Edits to a minibinder against a Schleiferiaceae FAS1 domain-containing protein

The binder covers a largely nonpolar surface on a FAS1 domain-containing protein from Schleiferiaceae, where leucine, proline and valine side chains from helices and loops lie near the end of the chain. The starting design, a helical minibinder of 72 residues, meets this surface mainly through its third helix. All structures and outcomes come from computational prediction, and no binding was measured.

Target sequence: MKRGIMHVFTWVMAISLMAVSCKKDDNPQNEEPTPNIVQIAQSNPDFSVLVQALTRADLSVNYADVLSGEGPFTVFAPTNAAFQELLTELNINSLNDIPAPVLEAVLTYHVVAGSIRSNALSNGQVVTTLNTATFTVNTEGGVSITDANNRVANVVQADIVASNGVIHVIDKVILPPL

Starting design: SDEEFDRRMRIIDRNLDRITDDYVARNPLMQKKLAKAKSGKEKAELRAKAAKDLRIVYEFMLRLYLRAEANQ

Predicted complex (target, then binder):
């Protein structure tokens, strides 16, 4: 066994011994349950367009129902301003002008299986989405995403913890590849 | 140009069966739908819808790509 591996095992065992007690007795009953991803999005007016998109009736499924599930999920949530920028970029007046299959491909490109905190991301990391397409993470000078069309979205608020995953707020709608 | 769009759409159309097969093989939501399908006819209908939807996505994204390229 290499020496580095043996040291890692020692540290892991020490960490597990220290994780013992903080979750049991400090829980005042009747605090509000930690909201899930969809509850967080519904409670924040900056995500109203995202919620409208997730619940659009002509999609194959209701994605608010999917993202209310057990997960865990990581959602890269564009702001309303990011959606407005998308409409301008597409030269259309309304999100409703986007065909349902296209909107579904875009929405599922913002969803990743698993709970990925920002400190678990590495510079140059390739992330596979629910869409199956990928994007690249950049961590130098802040966290950003380069989408499959070489467009860059900045994470403007990271690590919003939900009961079923994590939300990262982005300033641009990311687009899957051709 | 309309000619370049048509040329690239013909390439997409020639490859649509392969593109659809790859999508169906890799997409967990699609795999779940196929596992619930009760007949070969239902599976074929699910695949046909996936192919139609994929063509719509490719067409839309190609128009976006060519518009962006022309504005360079």
């Amino acid at each position: 066994m290499k020496r580095g591996i043996m040291h890692v095992f020692t540290w892991v065992m020490a960490i597990s011994l220290m994780a013992v007690s903080c979750k049991k007795d400090d829980n005042p009953q009747n605090e509000e349950p930690t909201p899930n991803i969809v509850q967080i999005a519904q409670s924040n007016p900056d995500f109203s367009v995202l919620v409208q998109a997730l619940t659009r009736a002509d999609l194959s499924v209701n994605y608010a129902d999917v993202l209310s599930g057990e997960g865990p999920f990581t959602v890269f949530a564009p702001t309303n301003a990011a959606f407005q920028e998308l409409l301008t970029e597409l030269n259309i007046n309304s999100l409703n002008d986007i065909p349902a299959p296209v909107l579904e491909a875009v929405l599922t490109y913002h969803v990743v299986a698993g709970s990925i905190r920002s400190n678990a991301l590495s510079n140059g990391q390739v992330v596979t989405t629910l869409n199956t397409a990928t994007f690249t993470v950049n961590t130098e000078g802040g966290v950003s995403i380069t989408d499959a069309n070489n467009r860059v979205a900045n994470v403007v608020q990271a690590d919003i913890v939900a009961s079923n995953g994590v939300i990262h707020v982005i300033d641009k709608v990311i687009l899957p590849p051709l | 140009s309309d000619e370049e769009f048509d040329r690239r759409m013909r390439i997409i159309d020639r490859n649509l069966d392969r593109i659809t097969d790859d999508y169906v093989a890799r997409n967990p939501l699609m795999q779940k739908k196929l596992a619930k399908a009760k007949s070969g006819k239902e599976k074929a209908e699910l695949r046909a819808k996936a192919a139609k939807d994929l063509r719509i996505v490719y067409e839309f994204m190609l128009r976006l790509y060519l518009r962006a390229e022309a504005n360079q």

Trial 1 makes L64F and Y65K in the third helix, and the predicted binding outlook is positive. Binder Leu64 touches only target Leu90, whereas the broader Phe64 ring also reaches Glu89 and Leu175. Position 65 has no lasting contact before or after, and binder Arg67 loses its hydrogen bond to the Leu90 backbone. Wider packing is the likelier source of the gain, although the edits are not tested apart. Both enter the current lead.

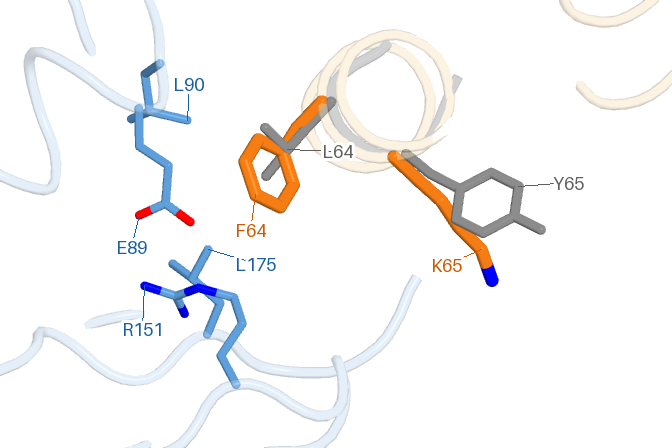
L64F and Y65K near target Glu89, Leu90 and Leu175, with old side chains gray, new ones orange and target residues blue. Throughout, dashed lines are the polar contacts of just the one model drawn; the text counts only contacts that most of the models share.

In trial 2, predicted affinity after I56V and F64I is reduced. Binder Val56 keeps the contacts of Ile56 with target Pro99 and Pro101, but Ile64 retains only Leu90. The shorter, branched side chain appears unable to span the patch that the ring covers. Neither edit is kept.

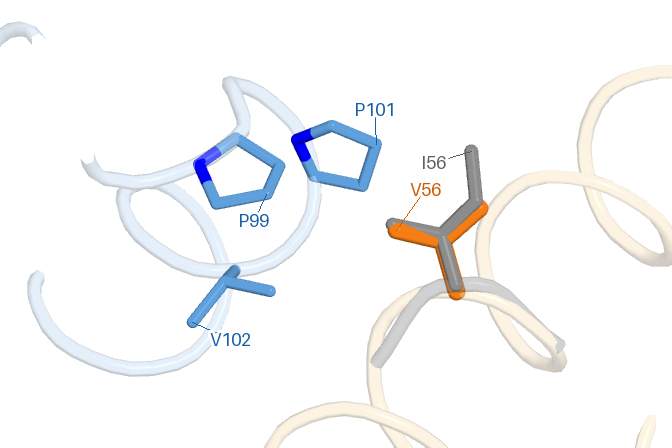
I56V near target Pro99, Pro101 and Val102.

Trial 3 gives the mutant R26K, Y58K, whose computed target binding is enhanced. In the third helix, Lys58 packs against the target's terminal Leu178 as Tyr58 does, and adds a hydrogen bond to its backbone. A flexible, positive side chain plausibly suits a negatively charged chain end. Position 26, in the first helix, only grazes target Thr132 in either form. Elsewhere, binder Phe64 gains contact with Asn149, and Arg67 with Asn91. Both edits are carried forward.

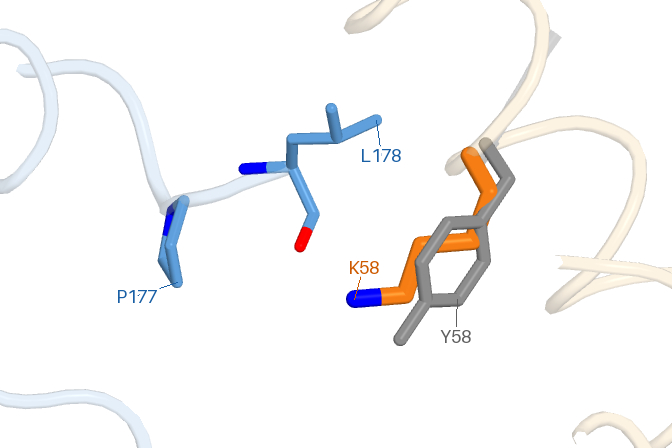
Y58K beside target Pro177 and Leu178.

Trial 4 makes I12L and F60T, which the model suggests leave affinity far lower than before. Binder Phe60, in the third helix, lies across target Leu90, Pro99 and Val102, while the small, polar Thr60 reaches only Val102. Position 12, in the first helix, loses a faint contact with Leu178. Binder Lys65 now touches Leu178, but Phe64 lets go of Asn149 and Leu175. Removing the ring at 60 probably loosens the whole nonpolar patch, and the current lead stands.

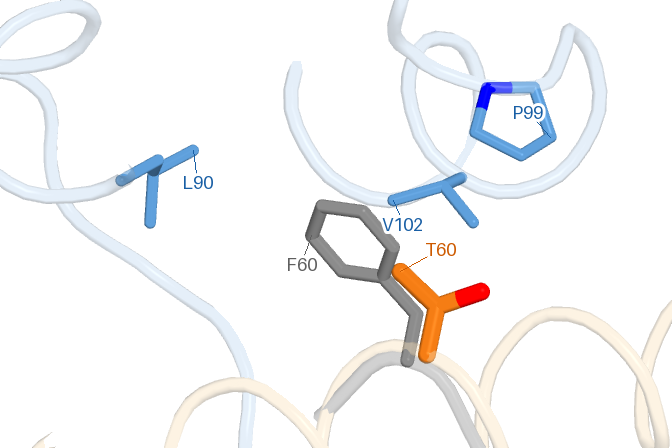
F60T near target Leu90, Pro99 and Val102.

In trial 5, the R8Q, M30K variant outperforms the current lead in predicted binding. Position 8, in the first helix, just brushes target Leu178 as either residue, and position 30, in the second, stays clear of the target. Binder Arg67 loses its contact with Asn91. The contacts do not explain the gain, but both edits join the current lead.

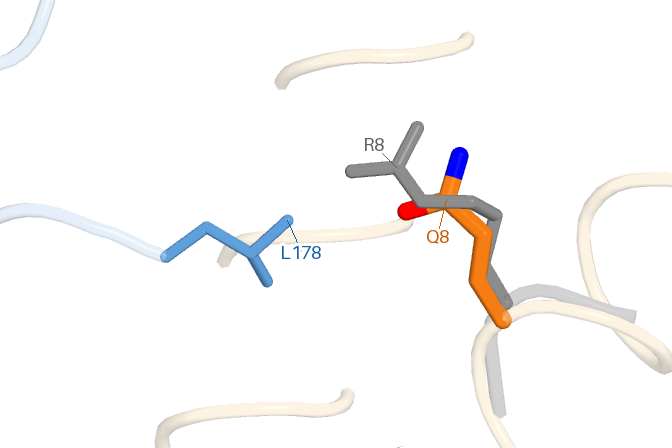
R8Q near target Leu178.

Trial 6 makes N27P and P28K at the entry to the second helix, and the computed binding outlook is strongly negative. Binder Asn27 rests against target Thr132 and Pro28 against Leu130, whereas both replacements merely skim Thr132. Binder Phe64 also loses Glu89. Asparagine followed by proline commonly starts a helix, so the edits may disturb the local backbone as well as remove packing. Both are dropped.

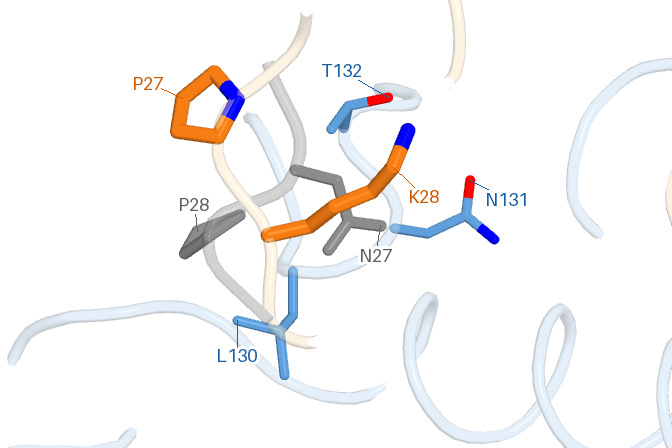
N27P and P28K near target Leu130, Asn131 and Thr132.

In trial 7, modelled affinity after K58Y and A70K is reduced. Restoring tyrosine at binder position 58 keeps the packing on target Leu178 but gives up the backbone hydrogen bond. Position 70, near the end of the third helix, makes no persistent contact either way. This mirrors trial 3 and supports a role for Lys58, though a second edit again accompanies the change. The current lead is retained.

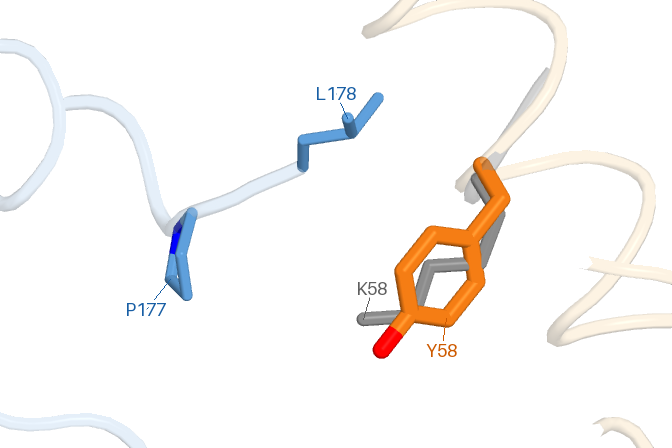
K58Y beside target Pro177 and Leu178.

Trial 8 gives the mutant K58H, F64L, with predicted target binding diminished. Binder His58 preserves both the packing and the hydrogen bond at target Leu178, though it is less readily charged than lysine. Phe64 in the current lead touches Glu89, Leu90, Arg151 and Leu175, while Leu64 touches Leu90 alone. That shrinking footprint is the more evident explanation, and neither edit is kept.

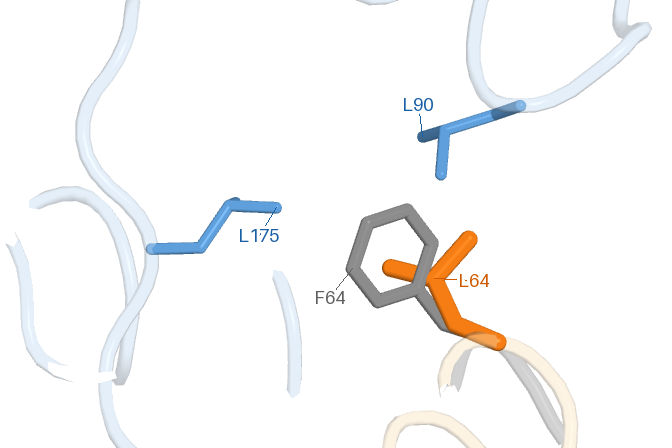
F64L near target Leu90 and Leu175, with the old binder laid onto the new pose.

Trial 9 makes K26E and L62F, and the model suggests that affinity ends far lower than before. Binder Lys26, which by now packs against target Thr132, gives way to a glutamate that scarcely meets it, and nearby Pro28 loses Leu130. In the third helix, Phe62 contacts Leu178 just as Leu62 does. Weaker packing around Thr132 or extra bulk at the target's chain end could be responsible. Both edits are discarded.

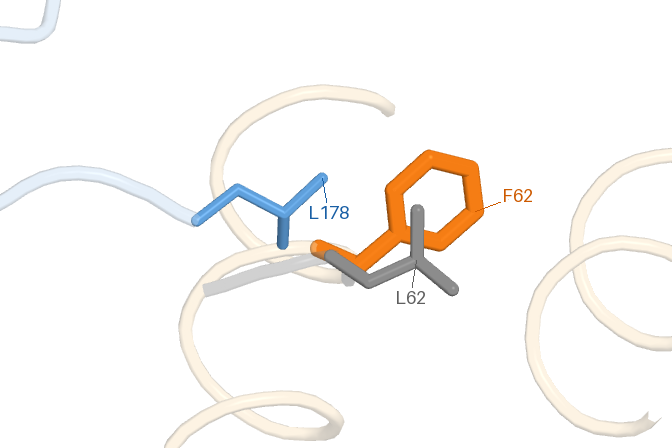
L62F beside target Leu178.

In trial 10, the L62K, F64R variant underperforms the current lead in computed binding by a wide margin. Binder Arg64 forms a salt bridge with target Glu89 and a hydrogen bond to Asn149, and still packs on Leu90 and Leu175, but its charge lies close to that of Arg151. Lys62 keeps the Leu178 contact while bringing a charge beside that nonpolar side chain. Repulsion and the cost of shielding charges from water may outweigh the new polar bonds. The current lead stays.

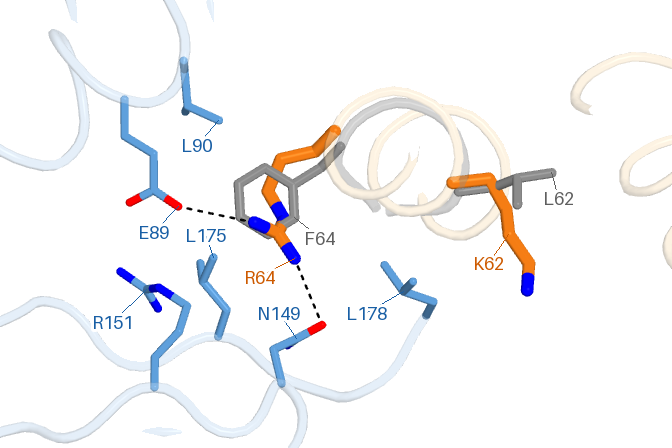
F64R and L62K near target Glu89, Leu90, Asn149, Arg151, Leu175 and Leu178.

Trial 11 makes L29I and K33M in the second helix, with a positive predicted binding outlook. Binder Leu29 contacts target Tyr63 and Leu130, while Ile29 keeps Leu130 and trades Tyr63 for Val61 and Val66. Lys33 only brushes Ser60 and Val61, whereas the uncharged Met33 settles against Ser60. Together they seem to fit this mostly nonpolar edge more closely, and both enter the current lead.

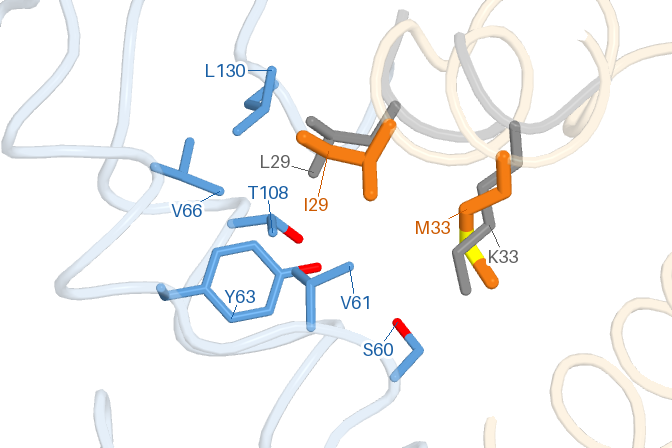
L29I and K33M near target Ser60, Val61, Tyr63, Val66 and Leu130.

In trial 12, predicted affinity after M61Q and F64Y is sharply reduced. In the third helix, Gln61 keeps the contact of Met61 with target Leu178 and adds a hydrogen bond to the Pro177 backbone. Tyr64 hydrogen bonds to Glu89 and keeps Leu90 and Leu175, but loses Asn149 and Arg151. Farther off, binder Tyr23 leaves Thr132, and Ile29 shifts from Val66 to Tyr63. The added polar groups may displace the binder at the expense of packing. Neither edit is kept.

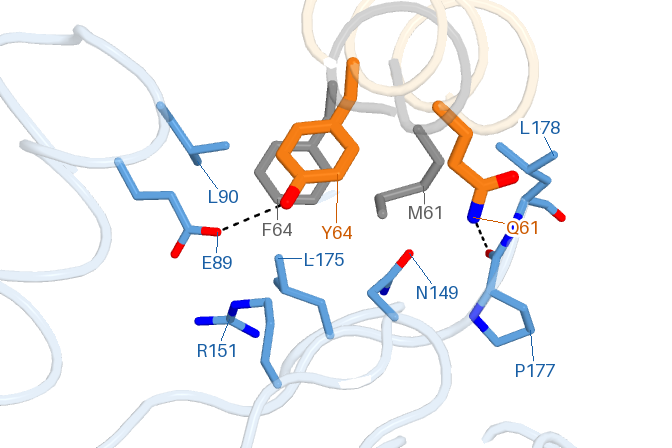
F64Y and M61Q near target Glu89, Leu90, Leu175, Pro177 and Leu178.

Trial 13 gives the mutant M61E, F64M, whose modelled target binding is greatly diminished. Binder Glu61 still touches target Leu178 but puts a negative charge near the terminal carboxylate, and Lys58 loses its hydrogen bond to Leu178. Met64 retains only Leu90 from the ring's patch. Binder Tyr23 and Ile29 also lose Thr132 and Val66, respectively. Charge mismatch and thinner packing may both contribute, and the current lead is unchanged.

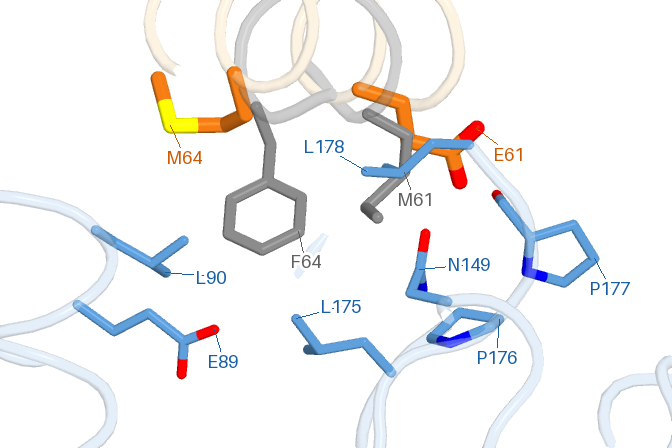
F64M and M61E near target Glu89, Leu90, Leu175 and Leu178.

Trial 14 makes I12T and K58V, which the model suggests leave affinity lower than before. Binder Val58 is short and has no side-chain donor, so the hydrogen bond to target Leu178 disappears and little packing remains. Thr12 loses the marginal contact of Ile12 with the same residue. A looser hold on the chain end is the likely cause, and both edits are dropped.

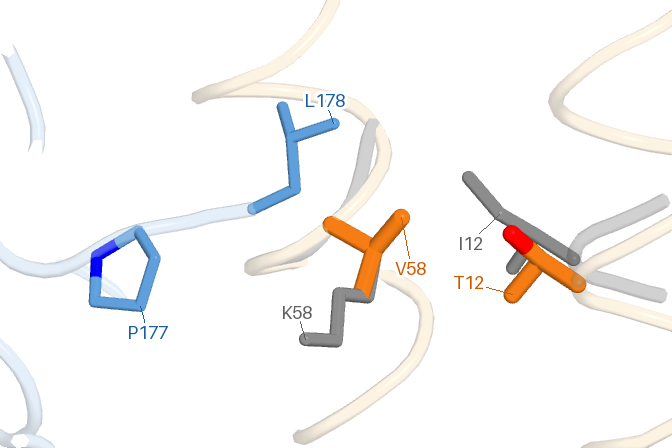
K58V and I12T near target Pro177 and Leu178.

In trial 15, the K26S, F64E variant underperforms the current lead in predicted binding. Binder Ser26 hardly reaches target Thr132, where the longer lysine packs. Glu64 keeps only Leu90 and forms no salt bridge with Arg151. Lost packing at either position could account for the decline, and neither edit is kept.

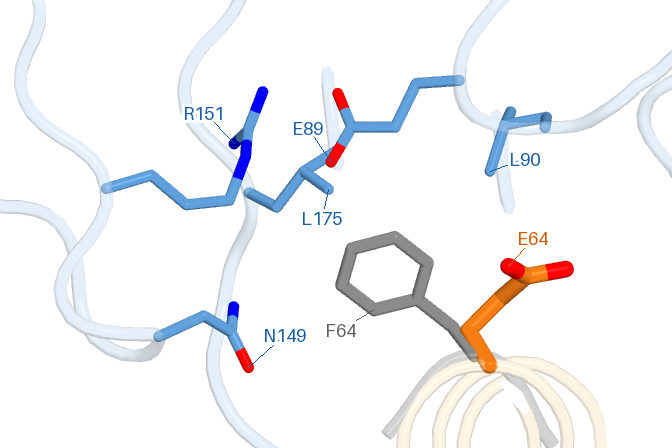
F64E near target Glu89, Leu90, Asn149, Arg151 and Leu175.

The best design overall comes from trial 11 and carries R8Q, R26K, L29I, M30K, K33M, Y58K, L64F and Y65K. It is predicted to bind far better than the starting design, and its interface is modelled with confidence.

Final design: SDEEFDRQMRIIDRNLDRITDDYVAKNPIKQKMLAKAKSGKEKAELRAKAAKDLRIVKEFMLRFKLRAEANQ

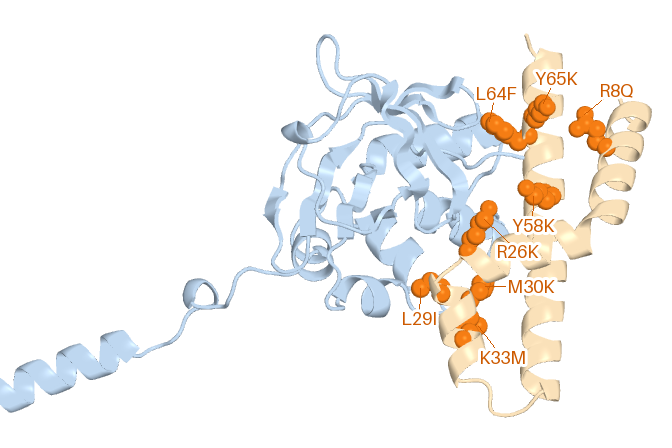
The final complex, with the target pale blue, the binder pale orange and side chains that differ from the start as orange spheres.

The predictions favor a largely nonpolar third helix on the binder, with Phe60 over target Leu90, Pro99 and Val102, and Phe64 spanning Glu89, Leu90, Asn149, Arg151 and Leu175. Binder Asp53, Ile56 and Val57 cover target Pro101, with Val57 also reaching Val102 and Ala105. At the target's terminal Leu178, the preferred arrangement is nonpolar Met61 and Leu62 beside a long hydrogen bond donor, Lys58. A second patch pairs binder Tyr23 and Lys26 with target Thr132, Pro28 with Leu130, Ile29 with Val61, Val66 and Leu130, and Met33 with Ser60.

Because every trial pairs its edits, preferences at single positions remain inferences. The predictions argue against shrinking Phe60, replacing Phe64 even with tyrosine, placing polar side chains at 61, adding charge or bulk at 62, losing the donor at 58, shortening Lys26 or disturbing Asn27 and Pro28. On this surface, they favor keeping broad packing over trading it for new polar bonds.